# Mutating a minibinder against an Enterococcus thioredoxin family protein

Target sequence: MKETSISVSEHQKKIPVNKKIAEAYKENTKNFIQINPENLKNIVKEKRNKDIFVYFGRLSCPYCRNFVSLLTKDKLSNFDIYYIDTEDTDENLQIKKERTEYEIDSVPSFIKITKNTFIKFNIEDGNFSNFFGI

Starting binder: MTLKEFEALMKREGRRSDFNEERFLNLIVGEAKKHGLTEEQVKALFEKNLDQYMTEQFLKYWNQ

A model of the two together, with the target as the first chain:
């Protein structure tokens, strides 16, 4: 009997490009712990003696998509990274307040919250190792 | 405007909280042509800082 591949491939061409980008963003952020501003306040209280890493970003921001892909490329997505999704900032007063508290003027933003302060990461230098202390 | 200054403009606009893709692409194409940047110069900035999707959208808007 002859083996013939029939028609399986005809449906694969219909995946929209923006679906593919959304799937990549989901994959690159899959190990992040998505939280809201109230969750962050509780985490800061509970983990006062530990550094807390927080990513502010959103799918619709192309620089955010690039940022999370770089974290994956450098194998840094396995750190405990809390994620505040900023997609709805204009419609969510709590997100606006949290962004103001940590001086989040633009996304992506990546911060480290320590016992007494927070430190914003300079994304432009691209050196994640220094930020994580490795 | 230098290419470095244009890259900074792109980053500021692309990271805005009110980002809109169509507005961004129209602005970037308009400013690039206004300042005499070539398609290849700006394409390289998209490839450096963004992804294939955004690079393809840039090329579409450049050629409108």
């Amino acid at each position: 009997m002859k083996e013939t591949s029939i028609s399986v491939s005809e449906h694969q061409k219909k995946i929209p490009v923006n679906k593919k980008i959304a799937e990549a963003y989901k994959e690159n952020t899959k190990n992040f712990i998505q939280i809201n501003p109230e969750n962050l306040k509780n985490i800061v209280k509970e983990k006062r003696n530990k550094d807390i890493f927080v990513y502010f970003g959103r799918l619709s921001c192309p620089y955010c998509r690039n940022f999370v892909s770089l974290l994956t490329k450098d194998k840094l997505s396995n750190f405990d990274i809390y994620y505040i999704d900023t997609e709805d900032t204009d419609e969510n007063l709590q997100i606006k307040k949290e962004r103001t508290e940590y001086e989040i003027d633009s996304v992506p933003s990546f911060i480290k919250i320590t016992k007494n302060t927070f430190i914003k990461f300079n994304i432009e230098d691209g050196n994640f190792s220094n930020f994580f202390g490795i | 405007m230098t290419l470095k200054e244009f890259e900074a403009l792109m980053k500021r606009e692309g990271r805005r909280s009110d980002f809109n893709e169509e507005r961004f692409l129209n602005l970037i194409v308009g400013e690039a042509k206004k300042h005499g940047l070539t398609e290849e110069q700006v394409k390289a900035l998209f490839e450096k800082n963004l992804d294939q999707y955004m690079t393809e959208q840039f090329l579409k808007y450049w050629n409108q």

The structures and binding effects described here, however plausible, are computed predictions, not measurements.

## Design 1: Asp51Glu

Q: Binder loop residue Asp51 forms a salt bridge with target Arg65. How does Asp51Glu compare with the starting binder in predicted affinity?

A: It outperforms it and is carried forward. Glu51 keeps the bridge and also packs against Arg65, probably thanks to its extra methylene.

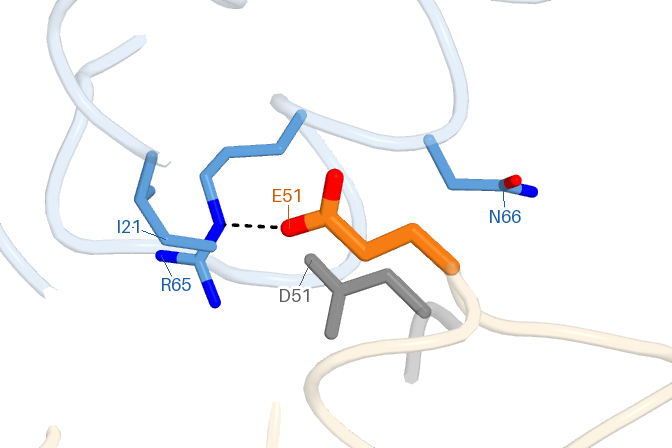
Asp51Glu near target Arg65, with the old side chain gray, the new orange and target residues blue. Each close-up shows one of several predicted models, with close polar atoms joined by dashes; a bond that most other predictions lack is treated as absent in the text.

## Design 2: Arg16Asp

Q: The backbone of binder loop residue Arg16 hydrogen-bonds to target Arg58. Is predicted binding worse after Arg16Asp than in the best design so far?

A: Yes, far worse, so Arg16 stays. The bond survives, and binder Met10 gains a backbone hydrogen bond to target Tyr63. These contacts leave the loss unexplained, though charge reversal may matter.

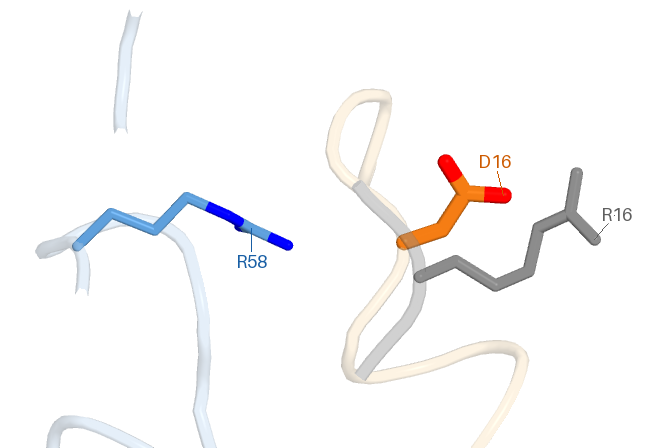
Arg16Asp beside target Arg58.

## Design 3: Arg16Phe and Lys60Pro

Q: Binder Arg16 bonds to target Arg58, while Lys60, in helix 4, makes no lasting target contact. What do Arg16Phe and Lys60Pro together do to predicted affinity?

A: They lower it sharply and are dropped. No reliable pose emerges. Either losing the charge at 16 or putting proline in a helix could be responsible.

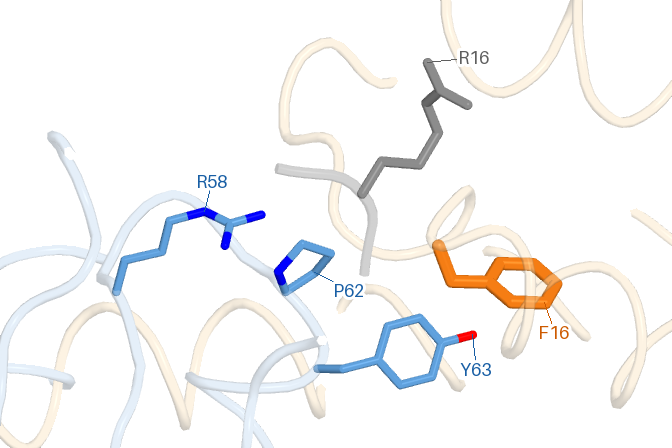
Arg16Phe overlaid on the earlier pose, near target Arg58, Pro62 and Tyr63.

## Design 4: Phe19Trp

Q: Binder loop residue Phe19 rests against target Pro62. Would Phe19Trp be preferred over the best design so far?

A: No, it is predicted to bind worse and is dropped. Trp19 still meets Pro62 and binder Arg15 gains a backbone hydrogen bond to target Arg58, but binder Glu51 stops packing against target Arg65. The larger ring may disturb the fit.

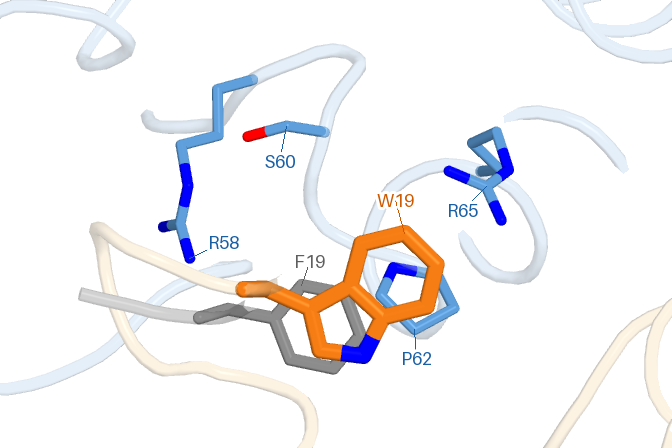
Phe19Trp near target Arg58, Pro62 and Arg65.

## Design 5: Arg16Lys

Q: Binder Arg16 contacts target Arg58 through its backbone. What consequence does Arg16Lys have for predicted binding?

A: Essentially none, and Arg16 stays. The backbone bond persists. Since lysine is tolerated and aspartate is not, a long, positive side chain may suit this position.

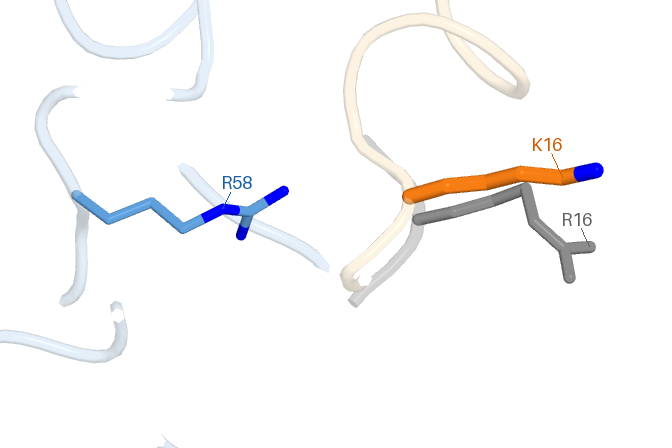
Arg16Lys beside target Arg58.

## Design 6: Phe19Trp and Leu50Trp

Q: Binder Phe19 and loop residue Leu50 both touch target Pro62, and Leu50 also touches Tyr63. How does combining Phe19Trp and Leu50Trp compare with the best design so far?

A: It falls far short in predicted affinity and is dropped. The model cannot place it confidently. Phe19Trp alone costs less, suggesting that the second tryptophan adds crowding.

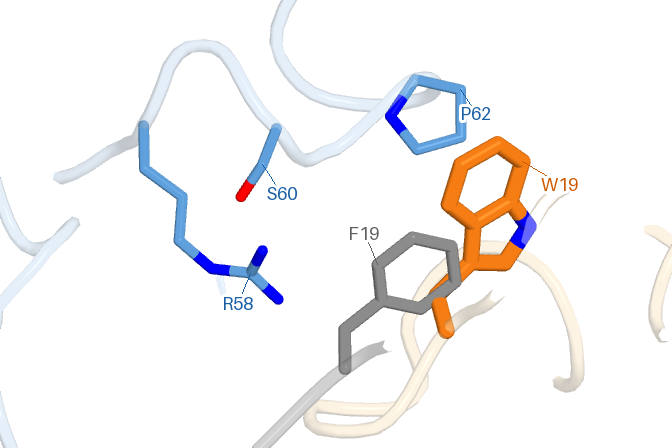
Phe19Trp near target Arg58, Ser60 and Pro62.

## Design 7: Ser17Asp

Q: Binder loop residue Ser17 only grazes target Arg58. Is predicted binding worse after Ser17Asp?

A: No, it is better, and this becomes the best design so far. Asp17 forms salt bridges with target Arg58 and Arg99, so charge pairing likely explains the gain.

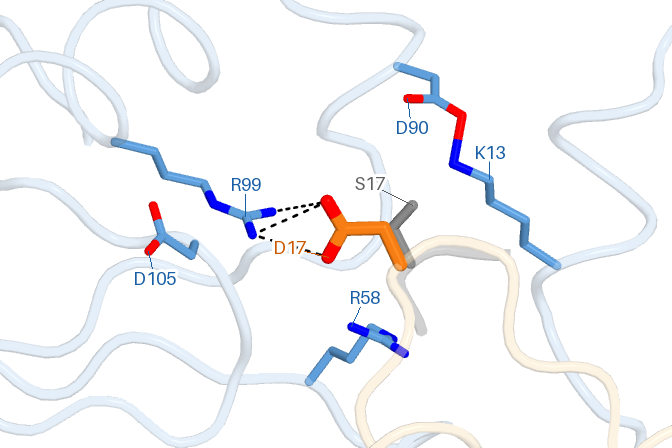
Ser17Asp near target Arg58 and Arg99.

## Design 8: Phe19Lys

Q: Binder Phe19 lays its ring against target Pro62. What does Phe19Lys do to predicted affinity?

A: It lowers it greatly, so Phe19 stays. The pose shifts, and Lys19 leaves Pro62 for target Arg58, Ser60 and Glu87, hydrogen-bonding to the Glu87 backbone. A charged chain apparently cannot replace ring-on-proline packing.

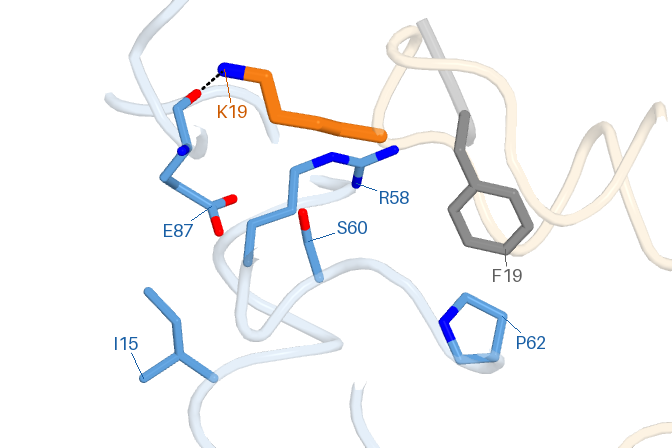
Phe19Lys among target Arg58, Ser60, Pro62 and Glu87.

## Design 9: Gly14Ile

Q: Binder Gly14, in helix 1, lightly brushes target Cys61, Pro62 and Tyr63. Would Gly14Ile be preferred for engaging the target?

A: No, the best design so far is predicted to bind far better, and Gly14 stays. No dependable pose appears, probably because isoleucine lacks room where the helix approaches the target.

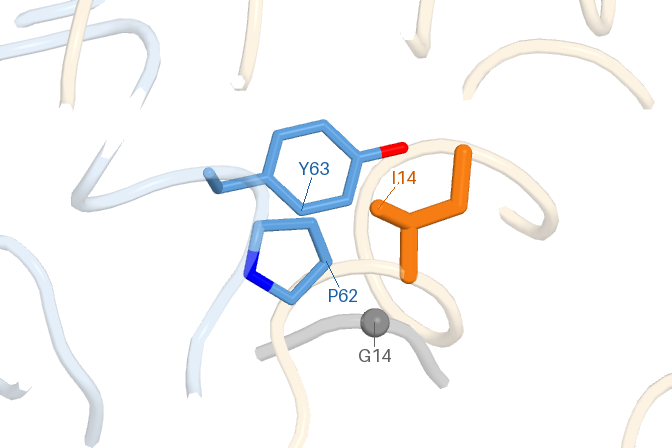
Gly14Ile overlaid on the earlier pose, beside target Pro62 and Tyr63.

## Design 10: Asp17Trp

Q: Binder Asp17 pairs with target Arg58 and Arg99. What consequence does Asp17Trp have?

A: Predicted binding weakens, so Asp17 stays. Trp17 touches target Thr86, Thr89, Arg99, Ser106 and Val107, and hydrogen-bonds to the Asp105 backbone and, through its own backbone, to Arg58. This wider contact seemingly cannot repay the lost salt bridges.

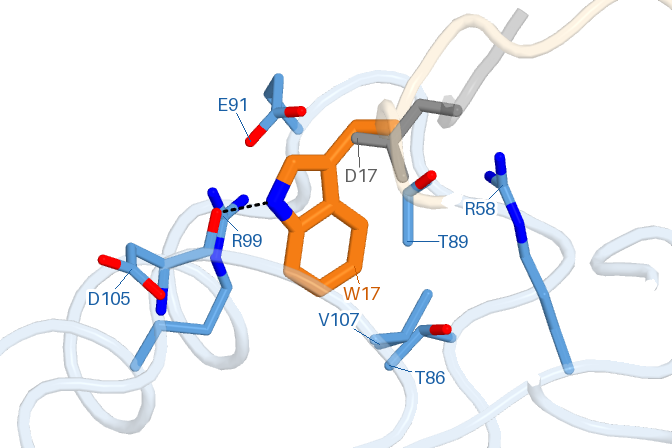
Asp17Trp among target Arg58, Thr86, Thr89, Arg99, Asp105 and Val107.

## Design 11: Lys11Arg and Phe19Tyr

Q: Binder Lys11, in helix 1, lies against target Tyr63 and Glu124, forming a salt bridge with the latter, while Phe19 meets target Pro62. How does combining Lys11Arg and Phe19Tyr compare with the best design so far?

A: It outperforms it in predicted affinity, and both mutations are carried forward. Each preserves its chemistry and its partners, so the contacts do not explain the gain, and neither can be credited alone.

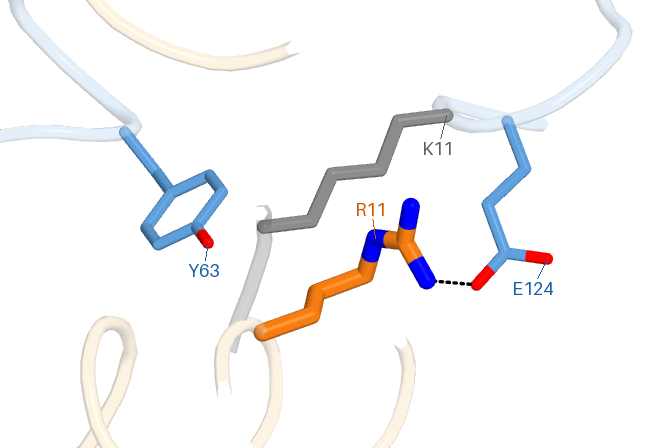
Lys11Arg beside target Tyr63 and Glu124.

## Design 12: Lys60Ala

Q: Binder Lys60 has no persistent target partner. Is predicted binding worse after Lys60Ala?

A: No, it is about the same, and Lys60 stays. Ala60 also makes no lasting contact, so this side chain probably contributes little.

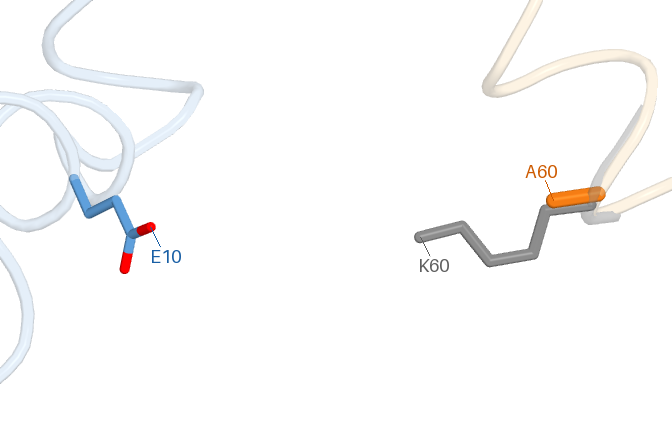
Lys60Ala shown with target Glu10.

## Design 13: Gly14Val

Q: Binder Gly14 skims target Cys61, Pro62 and Tyr63. What does Gly14Val do to predicted affinity?

A: It lowers it steeply and is dropped. Val14 presses against Pro62 and Tyr63, but binder Arg15 stops packing against target Pro108. Like isoleucine, valine probably obstructs the helix's close approach.

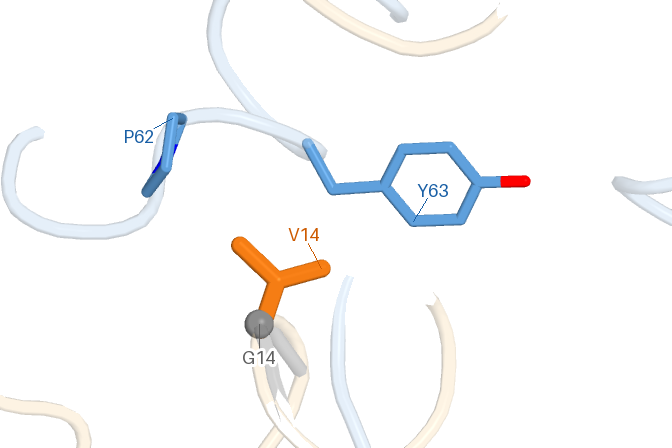
Gly14Val beside target Pro62 and Tyr63.

## Design 14: Glu51Asp

Q: Binder Glu51 both packs and pairs with target Arg65. Would reverting it with Glu51Asp be preferred?

A: No, neither is predicted to bind better, and Glu51 stays. Asp51 keeps only the salt bridge. The packing that seemed useful in Design 1 apparently matters little after the intervening mutations.

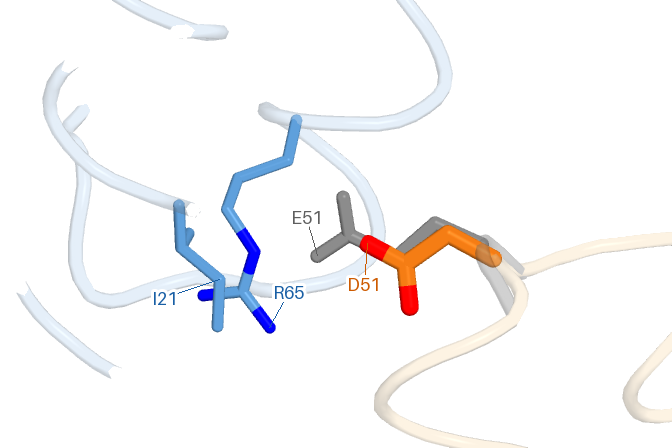
Glu51Asp near target Ile21 and Arg65.

## Design 15: Leu50Asn

Q: Binder Leu50 nestles against target Pro62 and Tyr63. What consequence does Leu50Asn have?

A: Predicted binding becomes much weaker, so Leu50 stays. Asn50 merely grazes target Asn66. Binder Tyr19 gains contact with target Ser60, but binder Arg11 loses its packing with target Glu124, Asp17 its bridge to target Arg58, and Asn49 its backbone bond to target Asn66. Losing a hydrophobic anchor seems to loosen the wider interface.

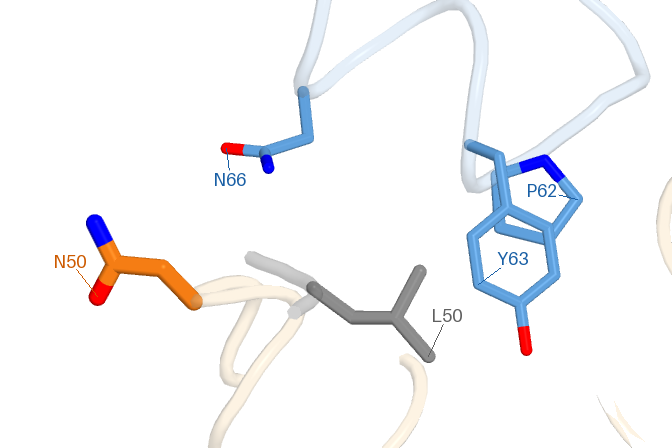
Leu50Asn near target Pro62, Tyr63 and Asn66.

## Design 16: Leu50Ala

Q: Binder Leu50 covers target Pro62 and Tyr63. How does Leu50Ala compare with the best design so far?

A: It falls far short in predicted affinity and is dropped. Ala50 scarcely reaches target Asn66, and binder Asp17 again loses its bridge to target Arg58. A nonpolar side chain here apparently also needs sufficient length.

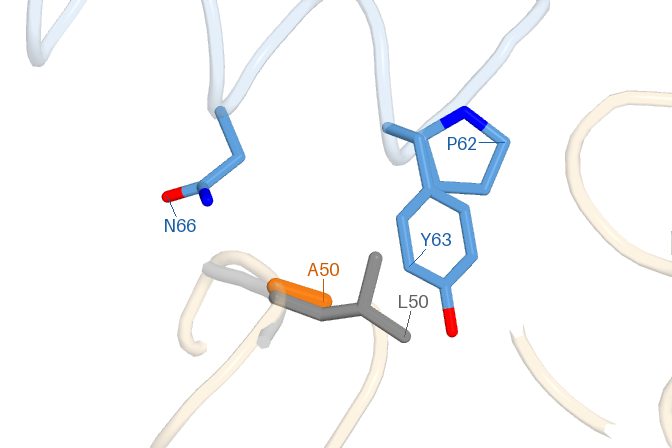
Leu50Ala near target Pro62, Tyr63 and Asn66.

## Design 17: Arg15Asn and Tyr53Trp

Q: Binder Arg15, in helix 1, lies along target Tyr63, Ser106, Val107 and Pro108, hydrogen-bonding to Ser106 and the backbones of Val107 and Pro108. Binder Tyr53, in helix 4, touches target Val17 and Ile21. Is predicted binding worse after Arg15Asn and Tyr53Trp?

A: Yes, far worse, and both are dropped. Asn15 retains only packing with Tyr63 and Val107, Trp53 trades Val17 for target Asn18, and binder Arg11 gains a backbone hydrogen bond to Tyr63. Losing Arg15's hydrogen bonds is a plausible cause, but neither mutation is tested alone.

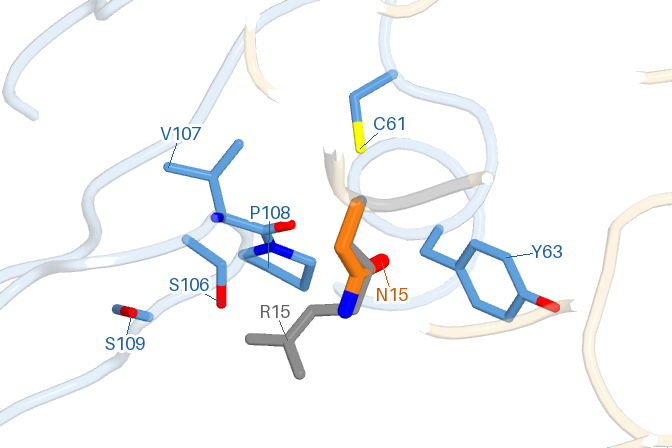
Arg15Asn among target Tyr63, Ser106, Val107 and Pro108.

## Design 18: Tyr19Met

Q: Binder Tyr19 sits against target Pro62. What does Tyr19Met do to predicted affinity?

A: It lowers it, so Tyr19 stays. Met19 leaves Pro62 and just brushes target Arg58, which loses its bridge to binder Asp17. A flat ring probably suits the proline better than a flexible chain.

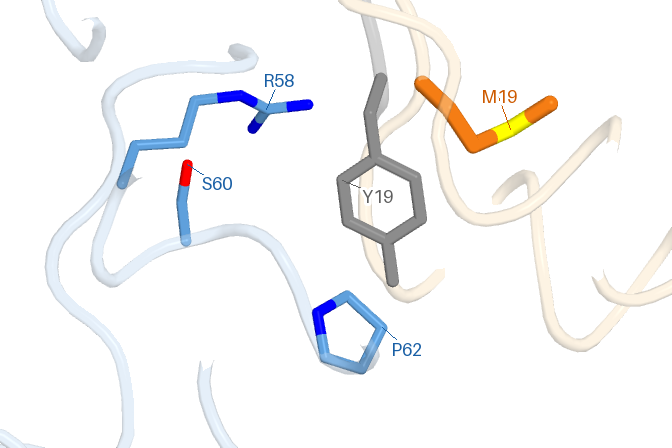
Tyr19Met near target Arg58, Ser60 and Pro62.

## The overall best design

Design 11, carrying Lys11Arg, Ser17Asp, Phe19Tyr and Asp51Glu, has a confidently modelled interface and is predicted to bind far better than the starting binder.

Final sequence: MTLKEFEALMRREGRRDDYNEERFLNLIVGEAKKHGLTEEQVKALFEKNLEQYMTEQFLKYWNQ

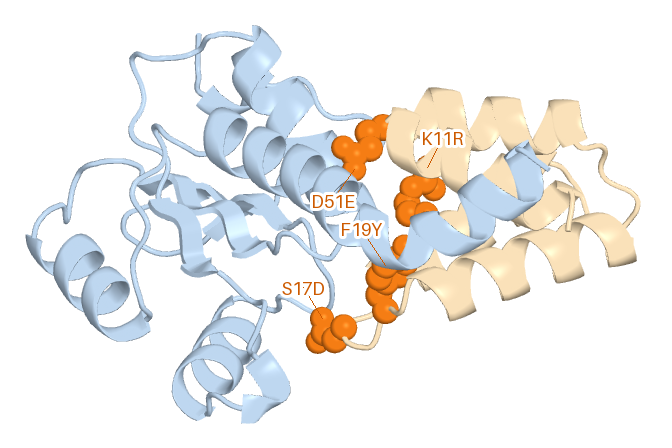
The final complex, with target pale blue, binder pale orange and mutated side chains as orange spheres.

## What this target wants

Around target Pro62 and Tyr63, the predictions favor a close hydrophobic fit from the binder: leucine at 50, tyrosine or phenylalanine at 19, and glycine at 14. They disfavor branched side chains at 14, short or polar ones at 50, and tryptophan or flexible chains at 19.

Nearby, they favor complementary charges: binder Asp17 for target Arg58 and Arg99, either acid at 51 for target Arg65, and a base at 11 for target Glu124. Binder position 16 accepts arginine or lysine but not aspartate, and tryptophan at 17 is a poor trade for the charge.

The best model also retains binder Arg15 bonded to the target's Ser106–Pro108 loop, Tyr53 against target Val17 and Ile21, Met54 against target Pro62, and Asn49's backbone bond to target Asn66, although no design tests these individually.